Side-chain changes in a minibinder for a thioredoxin domain-containing protein

The target is a thioredoxin domain-containing protein from Syntrophobacteraceae.

Target sequence: MKKVRPLNVAGRKVGVVGLDELLEERGRELAQLPPEAARKEMLEALSRDNYIPAGVRDAYGEAFYRELLRFAGLPVPTDDQAEPTVVILGPGCAQCDNLERTVLEILNQEGLQAVVEHVRDPAAIGEMGIVAVPALMVGRRVLFAGRVPPKGQVRKLLLSALGPSGSHGDER

Starting sequence of the 82-residue minibinder: MSPSERRLIRQMIKVLEKFLREGKVDDEDMFDVNSFLGEAVEFGVAEELFRTALERFLLFNSGKATKEEVREILRKLKKLLN

Computed backbone of the complex, before any changes:
């Protein structure tokens, strides 16, 4: 059964069916192609098991090609869209402002890189599927909603959601 | 079940309900479904149902599947929220 592999495409993490199998079967062949041809072949092959929206087709191809380069052991361009977003949701109250400060402090202390946003509009919060505030999200993952846990637990949740993707932390 | 898992299931339910009402999904809805599948793999919850939903959307667009198969997935997802 083909695996689903999480992949960052156009700033969003998506599931891609069959990428691992394609690389194992055709990766060496595909890596010998010019970049545009390799992207086209991968898009065509993976469209059998994936819905690739037209508006982000090129972004999917770029993501597939980066994975092909990793498979082949070739240099991979840095993905400047890979930085995760941490979202604080709730009206601009003291609890929400304090949570934002706590999040920024933890990100700095743990050496985690993320964009921090604060969504205050109740309609926007509801459209995101959040039913209780204050809430904290990383990407589409809700870390908590309705009640702010102690700082130590917030740190654990942020580490679980954001690390250990690199060599950050206390090791310098 | 965690808040993130419940939110994810609710969002997939909304897309399935939209599909059943309208008989189609747009590219933005499908980009969302792709994202939900990626998160479902990470959480290890409802992954099979989300994967089945994607497969049914692909088959439906090619004329090989029915709305009833999607309704069954929807019922199962709603049970997970109870």
């Amino acid at each position: 059964m083909k695996k689903v592999r999480p992949l960052n495409v156009a700033g969003r993490k998506v599931g891609v069916v069959g990428l691992d199998e394609l690389l194992e079967e055709r990766g060496r062949e595909l890596a010998q192609l010019p970049p545009e041809a390799a992207r086209k072949e991968m898009l065509e092959a993976l469209s059998r098991d994936n819905y690739i929206p037209a508006g982000v087709r090129d972004a999917y191809g770029e993501a597939f090609y980066r994975e092909l380069l990793r498979f082949a052991g070739l240099p991979v361009p840095t993905d400047d869209q890979a930085e995760p977003t941490v979202v604080i949701l709730g009206p601009g109250c003291a609890q929400c402002d304090n949570l934002e400060r706590t999040v920024l402090e933890i990100l700095n202390q743990e050496g985690l890189q993320a964009v921090v946003e604060h969504v205050r509009d109740p309609a926007a919060i509801g459209e995101m599927g959040i039913v209780a505030v204050p809430a904290l999200m990383v990407g589409r993952r809700v870390l908590f909603a309705g009640r702010v846990p102690p700082k130590g637990q917030v740190r654990k949740l942020l580490l679980s959601a954001l690390g250990p993707s690199g060599s950050h932390g206390d090791e310098r | 079940m965690s808040p993130s898992e419940r939110r994810l299931i609710r969002q997939m339910i909304k897309v399935l309900e939209k599909f059943l009402r309208e008989g189609k999904v747009d590219d933005e809805d499908m980009f969302d479904v792709n994202s939900f599948l990626g998160e479902a793999v990470e959480f290890g919850v409802a992954e099979e149902l989300f994967r089945t939903a994607l497969e049914r959307f692909l088959l439906f667009n090619s004329g090989k599947a029915t709305k009833e198969e999607v309704r069954e997935i929807l019922r199962k997802l709603k049970k997970l929220l109870n």

All structures and effects described here come from computation, and none from experiment.

The first step is M30G, in helix 2 of the binder, where the methionine rests against the target's Y51. The change is predicted to be harmful. Glycine hardly reaches the tyrosine, and although binder V25 now contacts it, this probably does not replace the lost nonpolar surface. The starting design remains the parent sequence, the best so far and the basis for the next step.

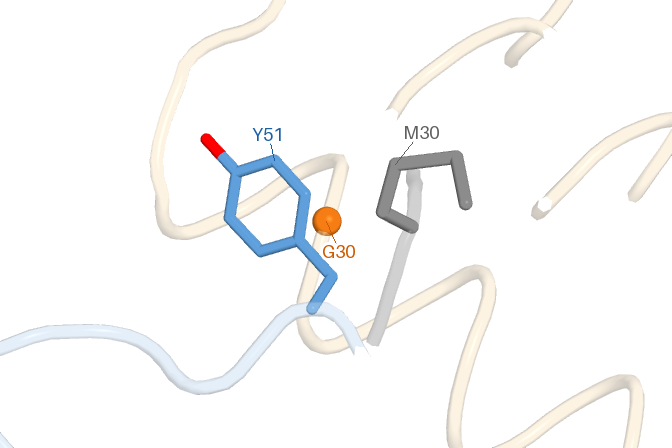
M30G beside target Y51, with the old side chain in gray, the new one in orange and target residues in blue. Here and below, any dashes link polar atoms that lie close in one sampled model; the text follows the consensus of the predictions, so the two can differ.

S4Q + D32F alters two polar contacts. In helix 1, S4 touches target R141 and hydrogen-bonds to the backbone of target V142; in helix 2, D32 forms salt bridges with target R12 and R140. The result is a large predicted loss. Q4 finds no lasting partner, while F32 lies against target R12, R101 and L104. Losing the charge pairing is a plausible cause, but the two changes cannot be separated.

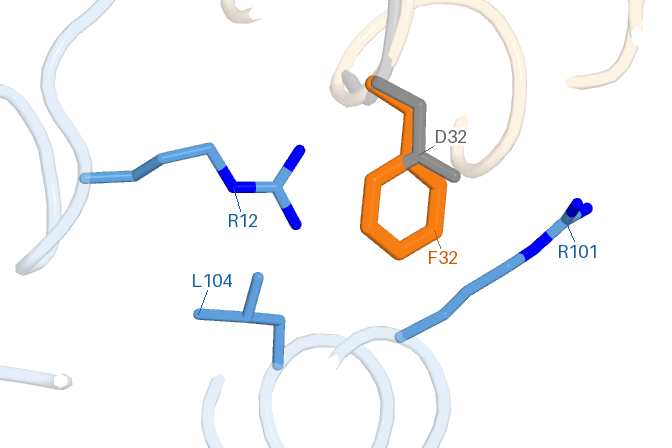
D32F with target R12, R101 and L104, the old binder overlaid on the new pose.

Q11E + F36Q + L54I makes one change each in helices 1, 2 and 3. The original residues only graze the target: Q11 at M128 and R140, F36 at R140, and L54 at V17, D49 and Y51. The combination is predicted to impair binding. E11 and Q36 make no steady contact, and I54 brushes only target D49. Light contacts may add up, though no single change can be blamed.

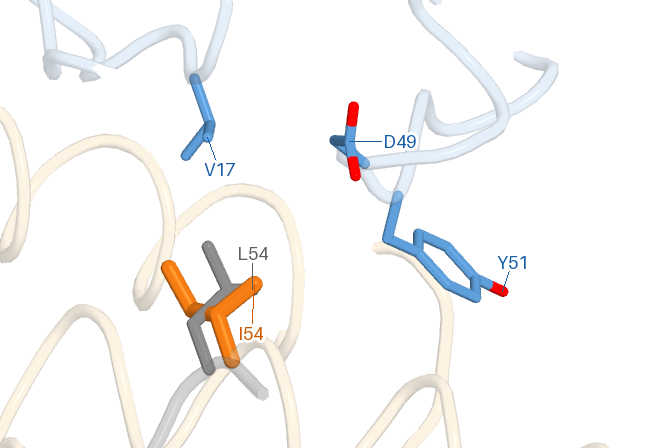
L54I with target V17, D49 and Y51.

D27Y replaces a helix 2 aspartate that hydrogen-bonds to target Y51 and to the backbone of target A54, while lying against target P53. The predicted effect is strongly negative. The complex cannot be modelled with confidence, so the tyrosine's contacts are unknown. A short carboxylate is well suited to accepting a hydrogen bond from a backbone amide, and a bulky ring probably cannot take its place.

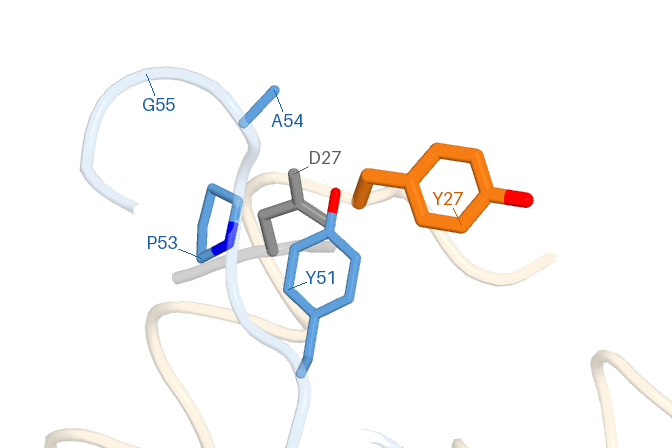
D27Y with target Y51, P53, A54 and G55.

Both changes in R56K + L58M lie in helix 3. R56 has no regular contact with the target, whereas L58 sits against the target's D49, N50 and Y51. The pair is predicted to be beneficial and is carried into the parent sequence. K56 still has no partner, M58 meets the same residues as the leucine, and binder E42 gains a contact with target P6. The flexible methionine may follow this surface more closely, but its contribution is not isolated.

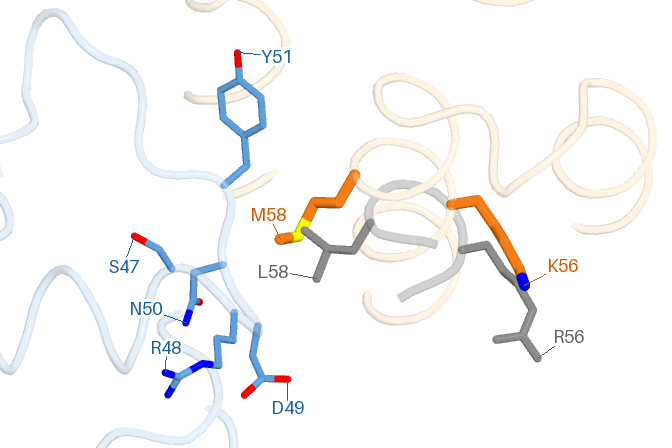
L58M and R56K with target S47, R48, D49, N50 and Y51.

P3Y + I13M + T52A changes two residues in helix 1 and one in helix 3, none in steady contact with the target. It is predicted to be very harmful. Y3 does reach the target, hydrogen-bonding to the V131 backbone and touching V142 and A145. However, binder D27 loses its bond to target A54, and binder N34 loses both its contact with target V14 and its bond to the target Y51 backbone. These losses in helix 2 may outweigh the new contacts.

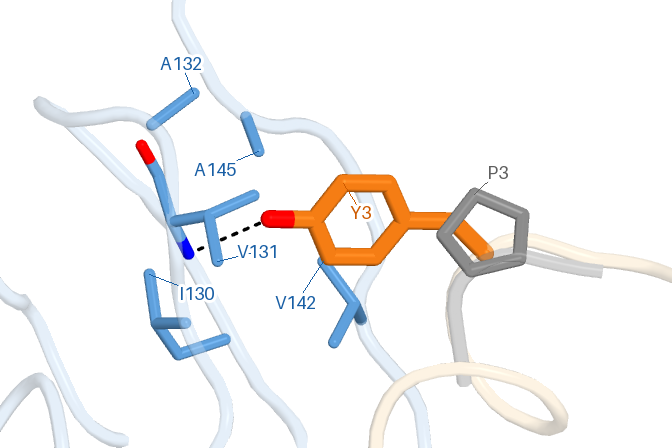
P3Y with target I130, V131, A132, V142 and A145.

The next step is F31R + L37M + E47F. In helix 2, F31 nestles among the target's R12, V14, P53, V56 and Y60, and L37 touches target V4, which E47 of helix 3 only skims. A large loss is predicted. M37 and F47 both contact V4, but R31 keeps only P53 and R12, making a backbone hydrogen bond to the latter while bringing like charges together. Binder D27, S35 and V41 also lose contacts, although S35 gains a bond to target R12. Placing a charge in a mostly nonpolar pocket is the likeliest cause, though it is not tested alone.

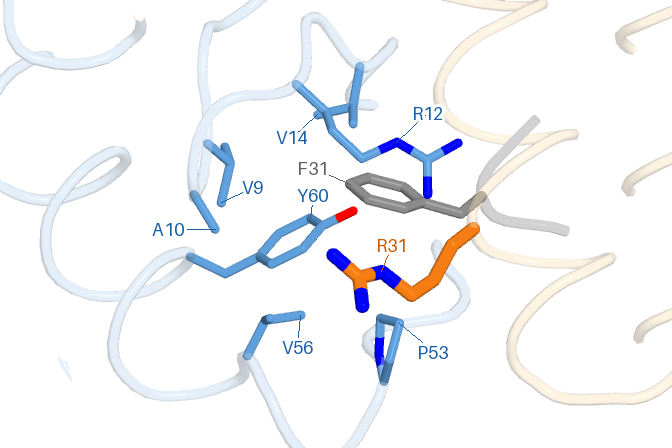
F31R with target R12, V14, P53, V56 and Y60.

P3Y is then made by itself, replacing the proline near the start of helix 1, which has no steady partner on the target. The change is predicted to be strongly deleterious. This time the tyrosine makes no lasting contact, binder D27 again loses its bond to target A54, and binder F31 loses target V56. In this parent sequence the change appears to disturb the fit at a distance, by a route the contacts do not reveal.

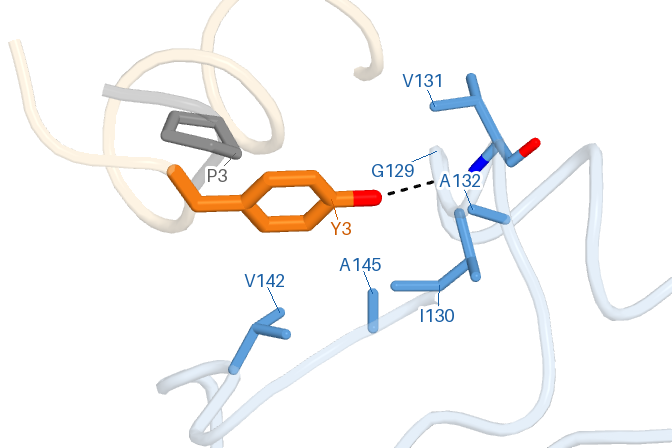
P3Y with target G129, I130, V131, A132, V142 and A145.

N61I concerns a helix 3 asparagine that makes only glancing contact with target Y51. It is predicted to improve binding and joins the parent sequence. The isoleucine settles against the tyrosine, which binder M30 and M58 also touch. A branched hydrocarbon probably covers the aromatic ring better than a polar amide does, and costs less to remove from water.

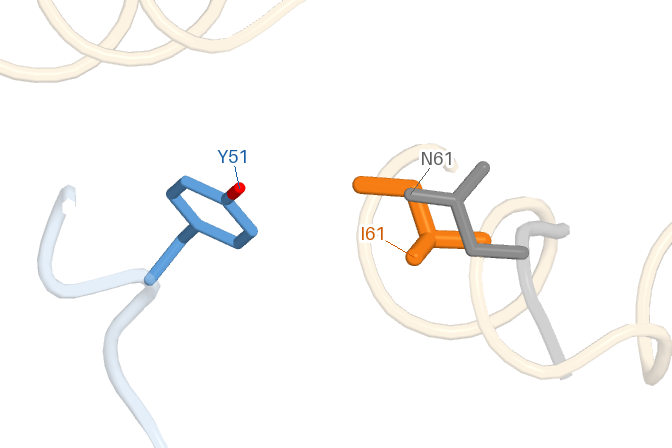
N61I with target Y51, the old binder overlaid on the new pose.

P3Y + E72K pairs the tyrosine substitution with a charge reversal in helix 4. Neither P3 nor E72 holds a contact with the target. The step is predicted to be neutral and is not kept. Neither new residue engages the target steadily. The earlier penalty of P3Y is absent, but the contacts do not show whether E72K or the newly acquired I61 accounts for that.

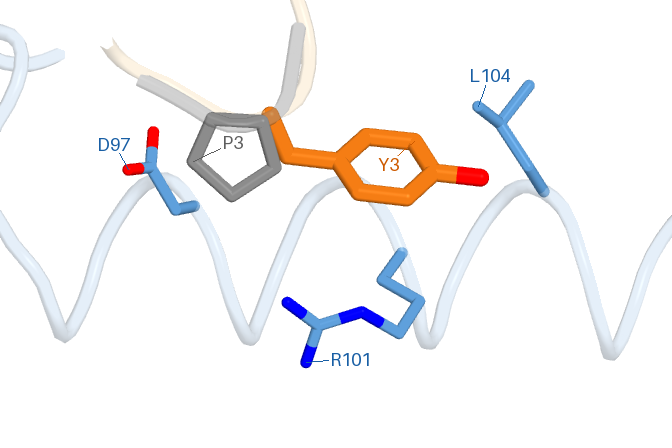
P3Y with target D97, R101 and L104, the old binder overlaid on the new pose.

S4F puts a large ring in place of the helix 1 serine, which has no steady target contact in the current parent sequence. The predicted effect is negative. F4 leans on target R140 and binder L37 gains target G15, but binder D27 no longer lies against target Y51. The added bulk may nudge the binder away from a better fit elsewhere.

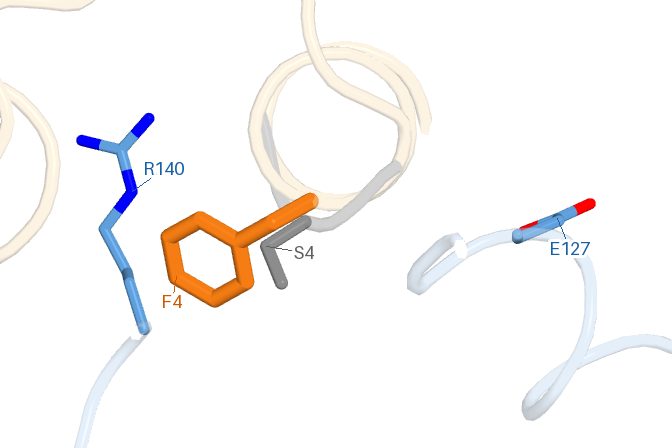
S4F with target E127 and R140, the old binder overlaid on the new pose.

In D32M + N34H + E48D, the first residue forms a salt bridge with target R12, and the last, in helix 3, just reaches target M1. N34, in helix 2, touches target V14, pairs backbone to backbone with target G15, and hydrogen-bonds to target Y60 and the target Y51 backbone. The set is predicted to impair binding severely. The binder shifts, M32 barely meets R12, D48 has no partner, and binder F31 loses target V56. H34 bonds to G15 and Y51 and touches target N50, but gives up V14 and Y60. Either the broken salt bridge or the altered network around position 34 could be responsible.

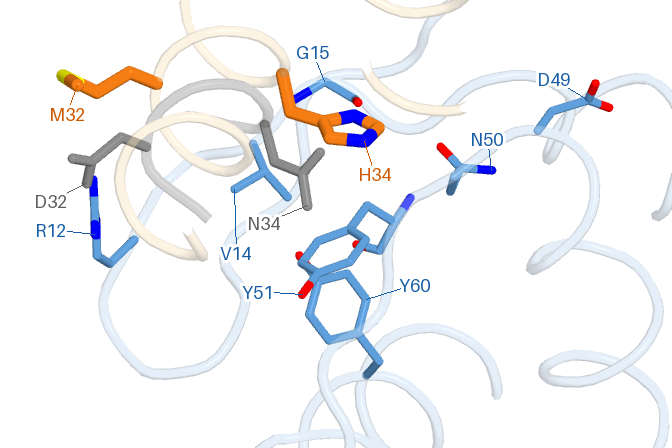
N34H and D32M with target R12, V14, G15, N50, Y51 and Y60.

E42P removes a helix 2 glutamate that lies against target P6 and K13 and forms a salt bridge with the lysine. The change is predicted to be harmless, though without benefit, and the parent sequence stands. Proline makes no steady contact, and binder D27 stops resting on target Y51. Meanwhile binder V25, L37 and E47 gain contacts with target Y51, G15 and M1, respectively. These may compensate, or the salt bridge may simply contribute little.

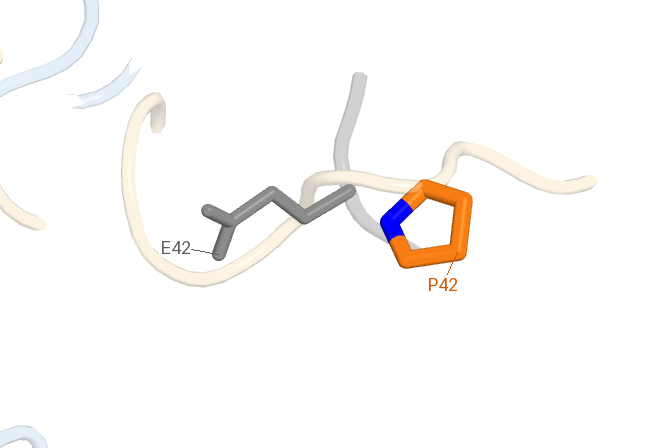
E42P, with the old binder overlaid on the new pose and no target residue near enough to draw.

V41M lengthens the neighboring helix 2 residue, which contacts the target's V4 and P6. This gives a predicted loss. Methionine keeps V4 but not P6, suggesting that the compact, branched valine fits this nonpolar patch better than a longer chain.

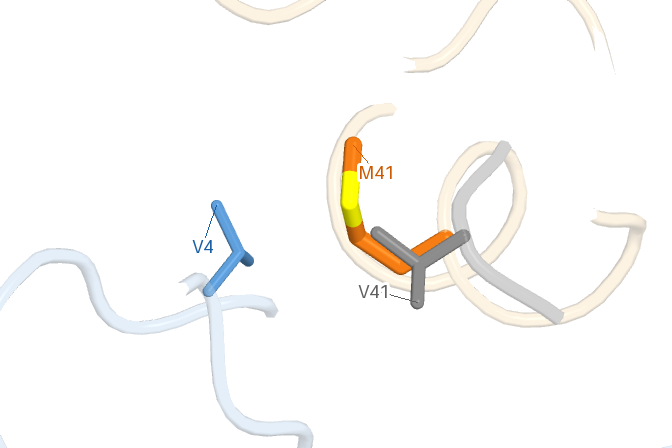
V41M with target V4, the old binder overlaid on the new pose.

S35Q extends a helix 2 serine that hydrogen-bonds to the backbone of target K13. No appreciable effect is predicted, and the change is left behind. The binder shifts, the glutamine lies along target R12 and hydrogen-bonds to it, and binder L37 picks up target G15. One polar contact seems to substitute for another.

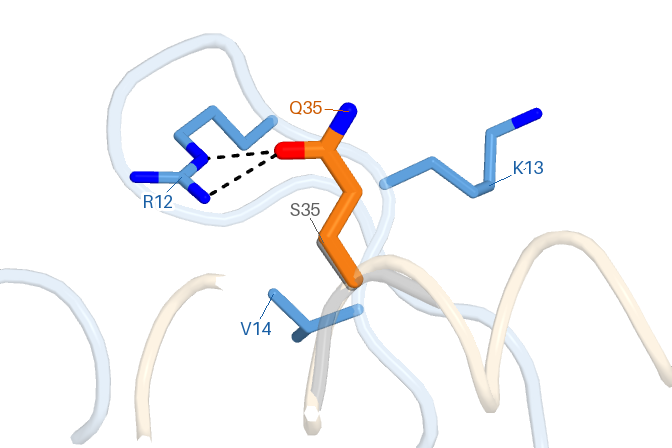
S35Q with target R12, K13 and V14, the old binder overlaid on the new pose.

M30L returns to the methionine that rests on target Y51, this time with another hydrophobic residue. The change is predicted to be highly deleterious. Leucine still touches the tyrosine and binder L37 gains target G15, but binder D27 loses its packing against Y51 and binder E42 loses target P6. Together with M30G, this suggests that the site depends on methionine's length and unbranched shape, although the contacts only partly explain so large an effect.

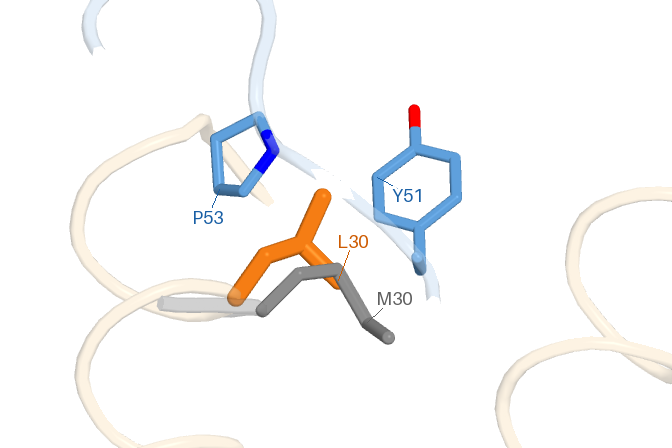
M30L with target Y51 and P53, the old binder overlaid on the new pose.

P3Y + L16T + F43L changes two residues in helix 1 and one in helix 2, none of which steadily contacts the target in this parent sequence. The combination is predicted to be helpful, and all three changes are carried forward. Y3 now lies on the target's I130, V142 and A145, while T16 and L43 have no target partners. That nonpolar patch plausibly suits a ring, but the earlier P3Y steps show that tyrosine is no guarantee of a gain, and the credit belongs to the set.

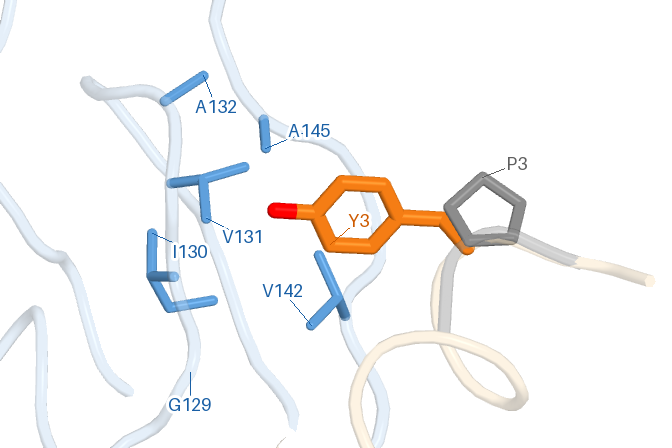
P3Y with target G129, I130, V131, A132, V142 and A145.

R10M + M30L alters the helix 1 arginine that hydrogen-bonds to the backbone of target G129, along with the methionine on target Y51. The predicted effect is negative and large. M10 has no steady contact; L30 still touches Y51, but binder I61 no longer does, and binder R7 loses target G129. Since M30L alone gave a large predicted loss in the previous parent sequence, the cost of R10M remains uncertain.

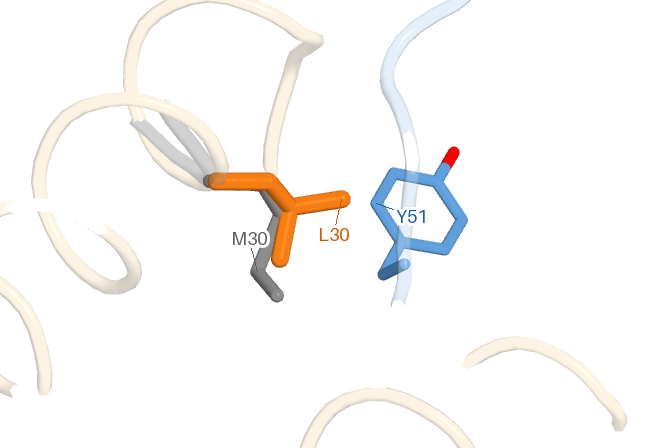
M30L with target Y51, the old binder overlaid on the new pose.

The best design overall carries P3Y + L16T + F43L + R56K + L58M + N61I. Its interface is modelled with confidence, and it is predicted to be a large improvement on the starting design.

Final sequence: MSYSERRLIRQMIKVTEKFLREGKVDDEDMFDVNSFLGEAVELGVAEELFRTALEKFMLFISGKATKEEVREILRKLKKLLN

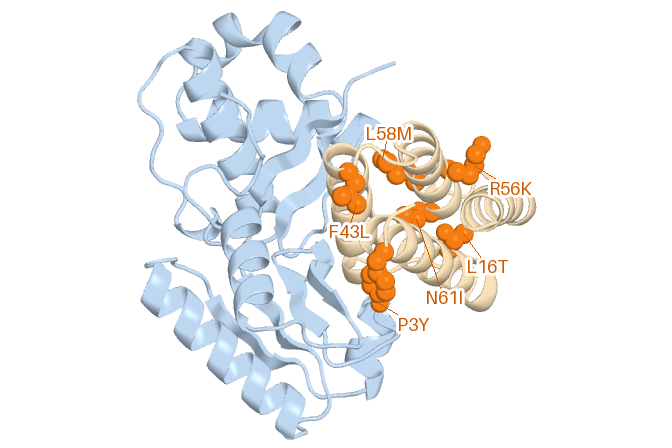
The final complex, with the target in pale blue, the binder in pale orange and side chains that differ from the start as orange spheres.

The predictions favor a binder that surrounds the target's Y51 with well-fitted nonpolar side chains: methionine at 30, isoleucine at 61 and, on less direct evidence, methionine at 58. Beside these, they favor a short hydrogen-bond acceptor, D27, at the target's A54 backbone, and a compact valine at 41 against target V4 and P6. The best design also retains the aromatic F31 in the pocket of target V14, P53, V56 and Y60, the acidic D32 opposite target R12, and the small amide N34 bonded to target Y51 and Y60. These three were replaced only in combinations, each with a large predicted loss.

Helix 1 supplies a further contact area, where binder S4, R7, R10 and Q11 hydrogen-bond to the target backbone at M128, G129, R140 and V142. Y3 covers the nearby nonpolar patch, but is favored only together with T16 and L43 in the improved parent sequence. Positions 35 and 42 tolerate the substitutions tried. The predictions argue against bulky residues at 4 and 27, glycine or leucine at 30, a longer chain at 41 and probably a positive charge at 31, and against adding peripheral contacts at the expense of the fit of helix 2.